Interviewer: Which two sequences are we starting from?

Designer: The target is a type III restriction enzyme from Pseudomonadota, possibly one domain of it: MVADTKKWEQSAAFLLDSHSGVKRWVKNDRLGFTIPYRQRGLLARYIPDFIVVTDRDENVIVEIKGQVTDDADAKAKAAERWVEAVNRLGGHGVWRYLLVEDPGRLGIQLNEFTCSKWDEGPFQLT
The starting binder is a small protein of 90 residues: DEEEEEEFLELLRRVKRAAEELADEDGFESSEFYHALLFATLFKRVSSLYAYKPDGSDSDSDSSSFRSVFRRFLRRYARYESYLFRIFSQ

Co-folded model of the target and the binder:
Amino acid sequence: MVADTKKWEQSAAFLLDSHSGVKRWVKNDRLGFTIPYRQRGLLARYIPDFIVVTDRDENVIVEIKGQVTDDADAKAKAAERWVEAVNRLGGHGVWRYLLVEDPGRLGIQLNEFTCSKWDEGPFQLT
Amino acid sequence: DEEEEEEFLELLRRVKRAAEELADEDGFESSEFYHALLFATLFKRVSSLYAYKPDGSDSDSDSSSFRSVFRRFLRRYARYESYLFRIFSQ
């Protein structure tokens, strides 16, 4: 059971709905979006977690860092390479990549890509 | 209907050509780039359908309908799966 993954997913979805700099978002669950990469010469597929459209009209691939994986660096490098290639090609919107290591930092980290900023509010209790 | 289908087929041809160009430059199979580019193209189209919507923070159909509209859009394009296969195989 992936209960911890579901908690992360639910927290991210709630924050994405709450972030004023987020216009639209979609969970990449069975949508067929994969990014090719090479691991030790073999072609593999990377499946990012979310795609977020910001108020800058940029498409941000959001990856929520999971537990230990041997492929983590290769996947991140492939995502950044894909984004650069798509942006270079043009005509498919502007794409960005964001690796989120802590669900509590998703809003602050996403601020890098938005005009409207999310904050934790004036007061945080406990 | 005929106009929409012809526009869609033209879109698929452009995506196929772009995927072949990127695959040549980056050393990947064009089919892997094609799927990623098709997704990006469809995602952009769905996002643009919401571009002229007045900002209504009270609009009850926006966030949930975006995901459902996008999934419906993908299913519509899946009807052309055999055509995509033929185009991609040539």

Interviewer: Where does the binder sit?

Designer: Mostly on a greasy surface edged with arginines. The target's strands offer Val26, Ile51, Val53 and Trp95; its helices offer Trp82, Ala85, Val86 and Leu89; a loop adds Leu31 and Phe33. Arg24, Arg38, Arg81 and Arg88 bring positive charge. The binder's helix 2 crosses the middle, with helices 1 and 3 on either side. Structures and outcomes alike are computed, and no experiment has tested them.

Interviewer: All replacements are in the binder, then. The first round combines glutamate 29 to lysine, alanine 40 to leucine, phenylalanine 43 to alanine and leucine 74 to phenylalanine. What do the old residues do?

Designer: Phe43, on helix 2, fills a pocket formed by the target's Val26, Ile51, Val53, Asn59 and Trp95. Ala40 sits against Trp82 and Trp95. Leu74, on helix 3, only grazes Leu31, and loop residue Glu29 has no steady partner. The set is expected to hurt, so the reference stays. The model cannot place the variant confidently, so its new contacts are unknown. Losing Phe43's bulk may contribute, but the four changes can't be separated.

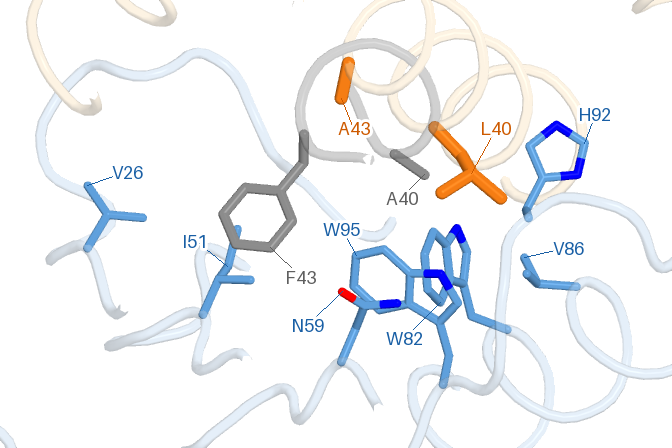
Alanine 40 to leucine and phenylalanine 43 to alanine, old side chains gray and new ones orange, near the target's Val26, Trp82 and Trp95 in blue. Here and below, any dashes link polar atoms that lie close in one sampled model; the text goes by what most predictions agree on, which may be fewer bonds.

Interviewer: Next come phenylalanine 28 to glutamine, leucine 37 to histidine, threonine 41 to histidine and serine 47 to threonine.

Designer: Phe28, in a loop, lies against the target's Pro36, Tyr37, Arg38, Leu43 and Arg81. On helix 2, Leu37 meets Val86, Thr41 grazes His92, and Ser47's backbone hydrogen-bonds to Arg24. Together these replacements are computed to be unfavorable, and the reference is unchanged. Again there is no trustworthy placement to read. Two greasy side chains give way to polar ones, which may suit this surface poorly.

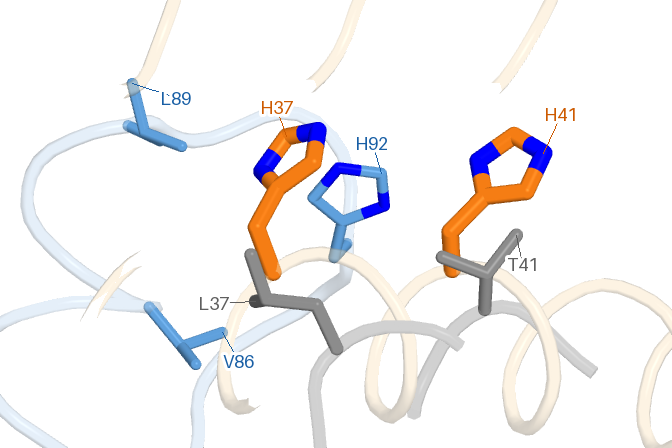
Leucine 37 to histidine and threonine 41 to histidine, near the target's Val86, Leu89 and His92.

Interviewer: Now a single replacement, lysine 44 to asparagine.

Designer: Lys44, on helix 2, hydrogen-bonds through its side chain to the target's Gly91 backbone and rests on His92 and Gly93. The replacement is expected to help, and Asn44 enters the reference. It keeps the His92 and Gly93 contacts but loses the hydrogen bond, so the contacts alone don't explain the gain. Removing a positive charge near an arginine-rich target is one possible reason.

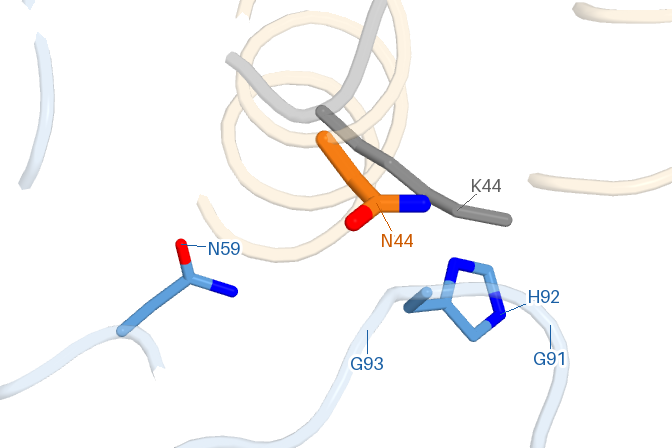
Lysine 44 to asparagine, beside the target's Asn59, Gly91, His92 and Gly93.

Interviewer: And phenylalanine 39 to tryptophan, on its own?

Designer: Phe39, central on helix 2, packs against the target's Leu31, Phe33 and Ile51. The swap is computed to be neutral, and the reference keeps Phe39. Trp39 holds on to Phe33 and Ile51, and trades its packing on Leu31 for a side-chain hydrogen bond to that residue's backbone. One contact may simply offset the other.

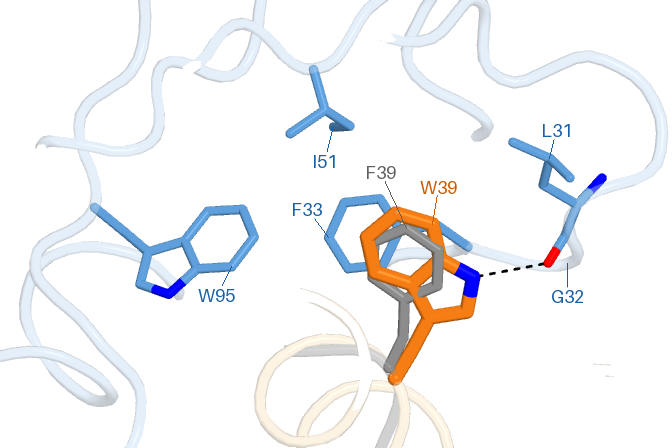
Phenylalanine 39 to tryptophan, among the target's Leu31, Phe33 and Ile51.

Interviewer: This round has glutamate 25 to lysine, phenylalanine 39 to leucine, arginine 71 to glutamate and leucine 74 to phenylalanine.

Designer: Glu25, on helix 1, forms a salt bridge with the target's Arg88. Phe39 has the contacts just described, while Arg71 and Leu74, both on helix 3, touch Leu31. The combination is expected to hurt badly, and the reference stands. No reliable pose emerges. Lys25 would put like charge near Arg88, a plausible part of the trouble, though nothing here isolates it.

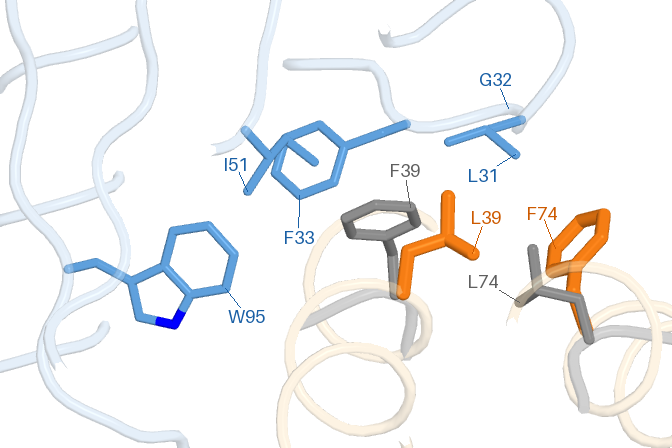
Phenylalanine 39 to leucine and leucine 74 to phenylalanine, around the target's Leu31, Phe33 and Ile51.

Interviewer: Then phenylalanine 43 to tyrosine with tyrosine 50 to arginine.

Designer: Phe43 is the pocket residue from the first round; Tyr50, further along helix 2, packs on the target's Arg24. The pair is computed to be strongly unfavorable and is not kept. The new side chains have no dependable position. Tyr43 would bring a hydroxyl into a mostly greasy pocket, and Arg50 would set positive charge near Arg24. Either could matter.

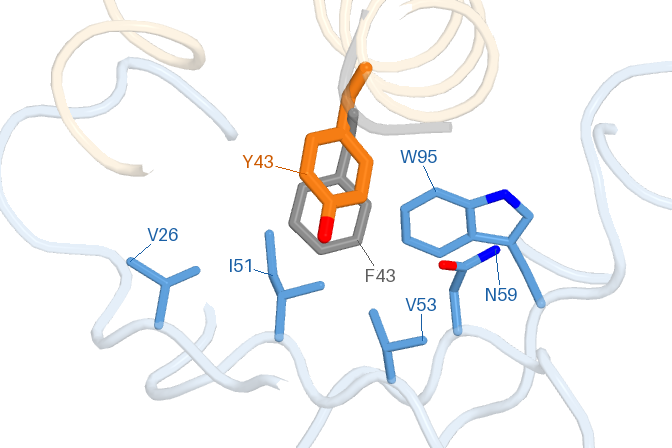
Phenylalanine 43 to tyrosine, in the target's pocket of Val26, Ile51, Val53, Asn59 and Trp95.

Interviewer: What about glutamate 25 to aspartate plus arginine 71 to tyrosine?

Designer: Glu25 has its salt bridge to the target's Arg88, and Arg71 packs on Leu31. This round is expected to make little difference, so the reference remains. Asp25 loses the salt bridge, perhaps because its side chain is shorter. Tyr71 still covers Leu31, but nearby Arg67 loses its hydrogen bond to the Asp29 backbone, and Phe70 loses Leu31. Why those losses cost so little is unclear.

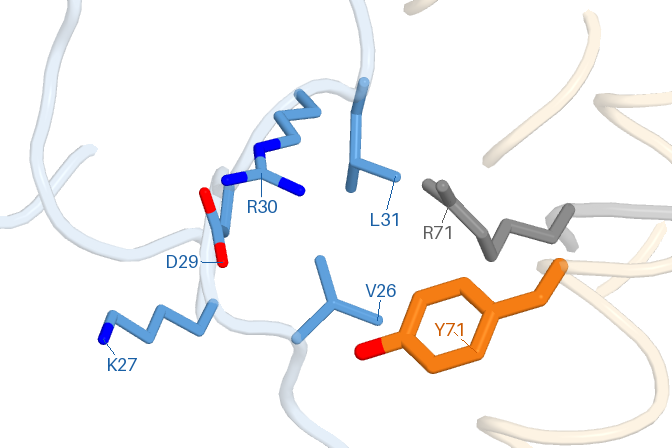
Arginine 71 to tyrosine, near the target's Asp29, Arg30 and Leu31.

Interviewer: Phenylalanine 66 to leucine, alone?

Designer: Phe66, on helix 3, packs on the target's Arg24 and Val26. Its replacement is computed to be unfavorable, and Phe66 stays. Leu66 still reaches Arg24 but not Val26, and the binder's Tyr50 also lets go of Arg24. A smaller side chain without an aromatic ring probably covers this edge less well.

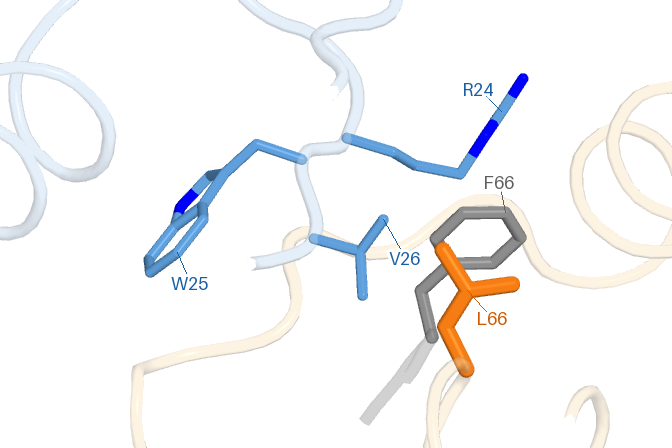
Phenylalanine 66 to leucine, next to the target's Arg24, Trp25 and Val26.

Interviewer: Another group: leucine 37 to threonine, phenylalanine 39 to isoleucine, serine 47 to aspartate and phenylalanine 70 to tyrosine.

Designer: In the reference, Leu37 packs on the target's Val86 and His92, Phe39 on Leu31, Phe33 and Ile51, and Phe70 on Leu31. Ser47 only brushes Arg24 and Val53. The group is expected to hurt badly and is dropped. Its contacts can't be read with confidence. Less greasy surface at 37 and a smaller side chain at 39 may both weaken the fit.

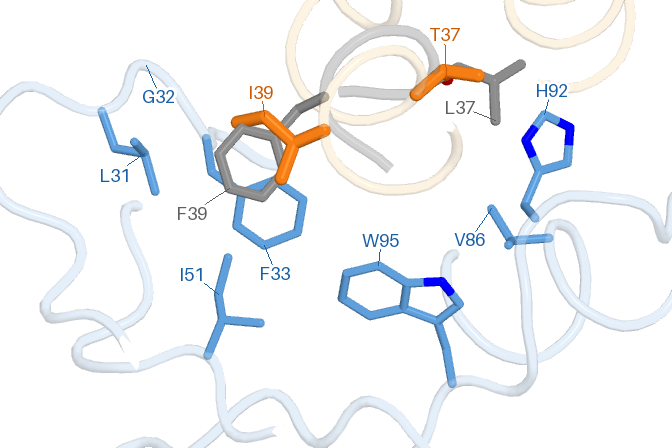
Leucine 37 to threonine and phenylalanine 39 to isoleucine, near the target's Leu31, Phe33, Ile51 and Val86.

Interviewer: Now serine 47 to aspartate by itself.

Designer: Ser47 has those same light touches on the target's Arg24 and Val53. Alone, the replacement is computed to be unfavorable, and the reference keeps serine. The variant has no clear pose. One might expect aspartate to attract Arg24, but its charge may sit poorly beside Val53.

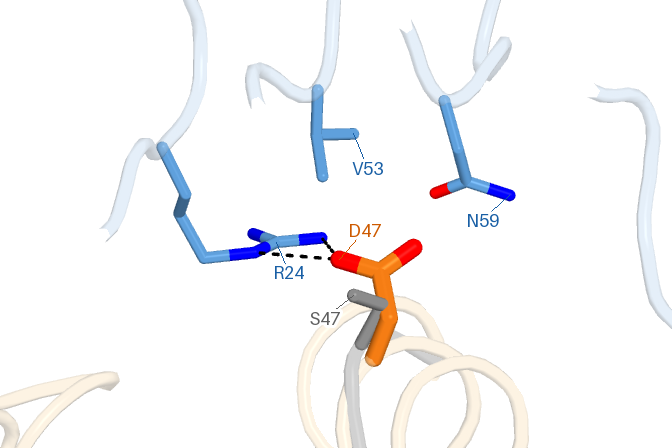
Serine 47 to aspartate, near the target's Arg24, Val53 and Asn59.

Interviewer: Next, leucine 22 to phenylalanine, leucine 37 to arginine, phenylalanine 66 to arginine and leucine 74 to tyrosine.

Designer: Leu22, on helix 1, packs on the target's Ala85 and Leu89. Leu37 covers Val86 and His92, Phe66 covers Arg24 and Val26, and Leu74 covers Leu31. The round is expected to hurt badly, leaving the reference alone. The model commits to no arrangement. Two arginines replacing greasy side chains, one of them beside Arg24, are a likely burden, but the shares can't be divided.

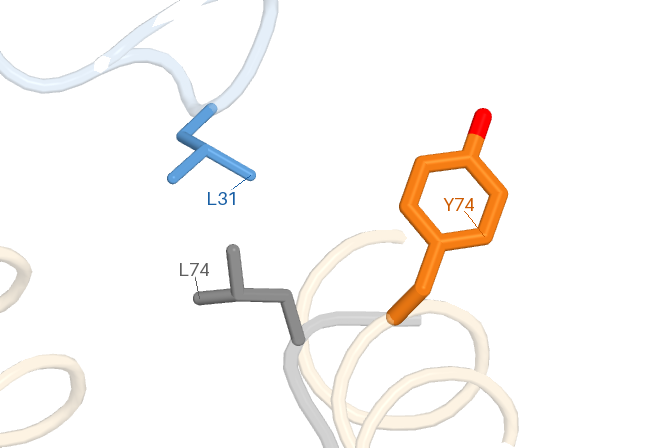
Leucine 74 to tyrosine, the variant laid onto the earlier design's pose, with the target's Leu31.

Interviewer: And aspartate 26 to glutamate, glutamate 32 to aspartate, phenylalanine 33 to tyrosine and arginine 67 to proline?

Designer: Asp26 packs on the target's Arg81 and forms a salt bridge with it. Glu32 touches Pro36 and Leu43, Phe33 touches Pro36 and Trp82, and Arg67 packs on Val26 while hydrogen-bonding to the Asp29 backbone. The set is computed to be neutral, so the reference holds. Glu26 keeps the salt bridge, Asp32 adds one to Arg45, and Tyr33 and Pro67 keep their packing. Arg71 takes over the hydrogen bond to Asp29. Retained charge and aromatic character may explain the tolerance.

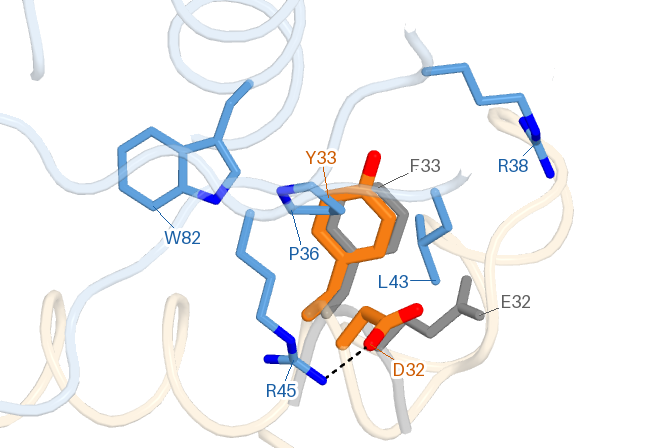
Glutamate 32 to aspartate and phenylalanine 33 to tyrosine, near the target's Pro36, Leu43, Arg45 and Trp82.

Interviewer: This one has aspartate 26 to glutamate, glutamate 32 to histidine, phenylalanine 39 to proline and phenylalanine 66 to leucine.

Designer: Asp26, Glu32 and Phe66 have the contacts already given, and Phe39 still packs on the target's Leu31, Phe33 and Ile51. The round is expected to hurt badly, and nothing carries over. No pose is credible enough to interpret. Proline tends to disrupt helices, and position 39 is mid-helix, so it is a suspect. Leu66 was unfavorable alone.

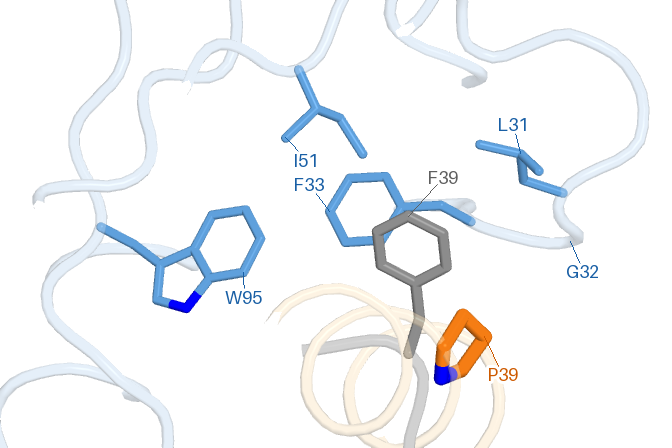
Phenylalanine 39 to proline, near the target's Leu31, Phe33 and Ile51.

Interviewer: Aspartate 55 to glycine, alone?

Designer: Asp55, in the loop after helix 2, has no steady target contact. Its replacement is computed to be neutral and isn't adopted. Gly55 grazes the target's Asp17 and Trp25. Elsewhere, Ala51's backbone gains a hydrogen bond to Arg24, while Phe28 loses Pro36. These small shifts may cancel.

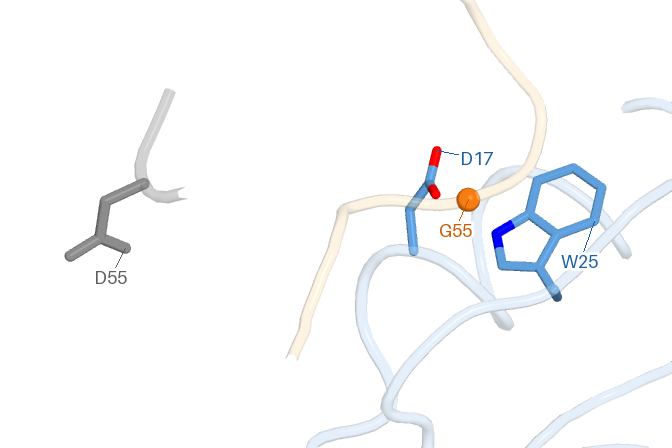
Aspartate 55 to glycine, the old binder laid onto the new pose, near the target's Asp17 and Trp25.

Interviewer: Alanine 36 to serine with serine 57 to glycine?

Designer: Ala36, on helix 2, packs on the target's Trp82; Ser57, in a loop, touches nothing steadily. The pair is expected to help, and both join the reference. Ser36 keeps Trp82, adds a hydrogen bond to it, and also meets Phe33. Leu37 gains Leu89. Gly57 remains without contact. The small polar serine may explain the gain, but glycine's share is untested.

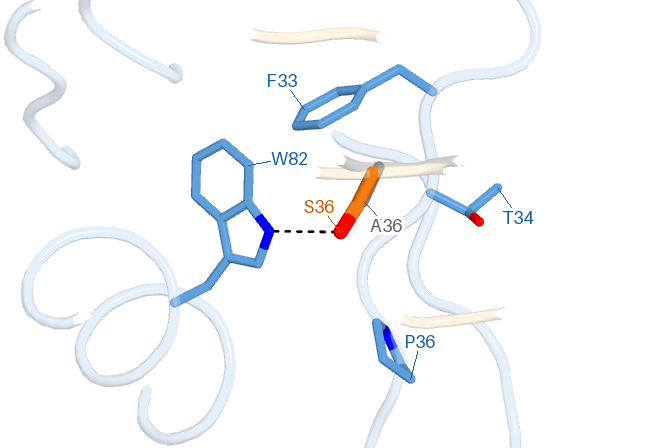
Alanine 36 to serine, beside the target's Phe33, Pro36 and Trp82.

Interviewer: Phenylalanine 39 to tryptophan returns, now with threonine 41 to valine.

Designer: Phe39 has its usual partners, Leu31, Phe33 and Ile51 of the target, and Thr41 hydrogen-bonds to His92. Together the replacements are computed to be favorable, and both are carried forward. Trp39 again bonds to the Leu31 backbone; Val41 packs on His92 instead. Arg14 gains contacts with Leu89, and Leu37 swaps Leu89 for Trp82, while Leu22 loses Leu89 and Phe33 loses Trp82. Tryptophan alone was neutral on an earlier reference, so greasier Val41 may help, or the two may work together.

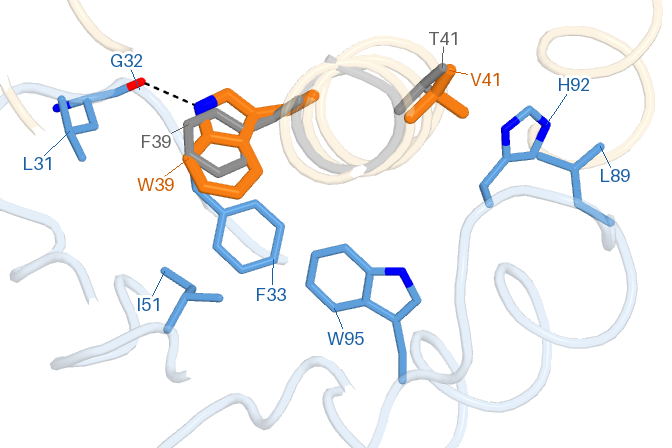
Phenylalanine 39 to tryptophan and threonine 41 to valine, near the target's Leu31, Phe33, Ile51 and His92.

Interviewer: Then aspartate 26 to serine, glutamate 29 to aspartate, proline 54 to asparagine and aspartate 55 to glycine.

Designer: By now Asp26 only brushes the target's Arg38 and Arg81, and the other three lack steady contacts. The set is expected to help, and all four enter the reference. Ser26's backbone hydrogen-bonds to Arg81, and Asp29 packs on Leu43. Asn54 and Gly55 still touch nothing. Helix 1 shifts its contacts: Ala18 and Leu22 meet Leu89, and Glu25 regains Arg88, while Arg14 loses Leu89 and Leu22 loses Ala85. That resettling may matter, but no single change can claim the gain.

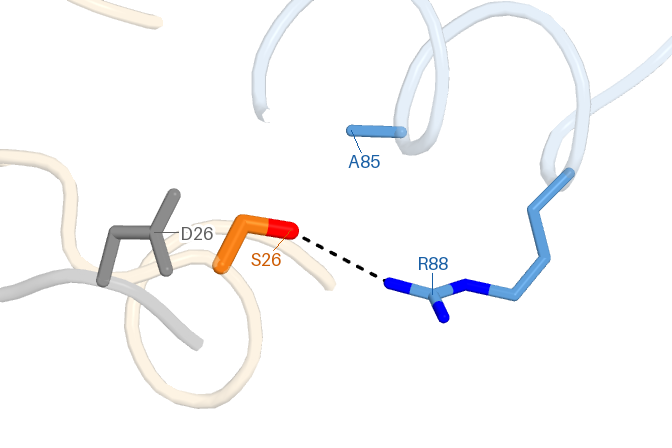
Aspartate 26 to serine, the old binder laid onto the new pose, near the target's Ala85 and Arg88.

Interviewer: Which design stands as the overall best?

Designer: The one from that last round, computed to be far more favorable than the start: DEEEEEEFLELLRRVKRAAEELADESGFDSSEFYHSLLWAVLFNRVSSLYAYKNGGGDSDSDSSSFRSVFRRFLRRYARYESYLFRIFSQ

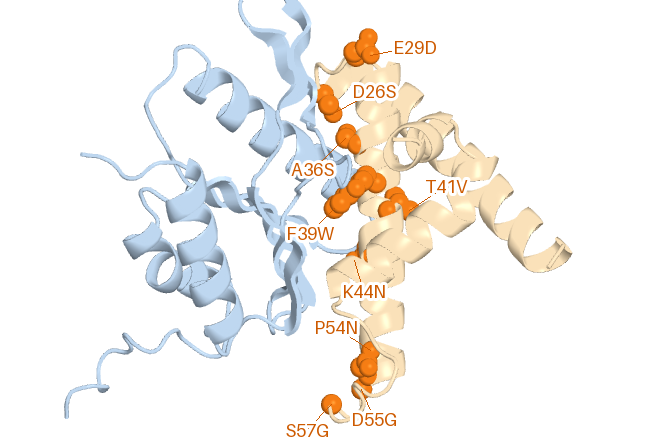
The whole final complex, target pale blue and binder pale orange, with side chains that differ from the start as orange spheres.

Interviewer: What does this target want from a binder?

Designer: The predictions favor a greasy, largely aromatic helix 2. Position 43 seems to want phenylalanine in the pocket around Val26 and Trp95; alanine and tyrosine both appear only in losing combinations. Position 39 accepts phenylalanine or tryptophan against Leu31, Phe33 and Ile51, whereas leucine, isoleucine and proline all sit in badly losing groups. Leucine looks best at 37, with the same caution about combinations.

The clearest lessons come from single replacements: keep phenylalanine at 66, avoid aspartate at 47, and prefer asparagine to lysine at 44. Serine at 36 and valine at 41 look promising beside Trp82 and His92, though each arrived with a partner.

Near the arginines, an acid at 25 can pair with Arg88, but losing that salt bridge cost little in one round, so its value is uncertain. Position 26 tolerates glutamate and serine in combinations. Above all, the predictions advise against putting positive or strongly polar side chains where the binder covers greasy surface.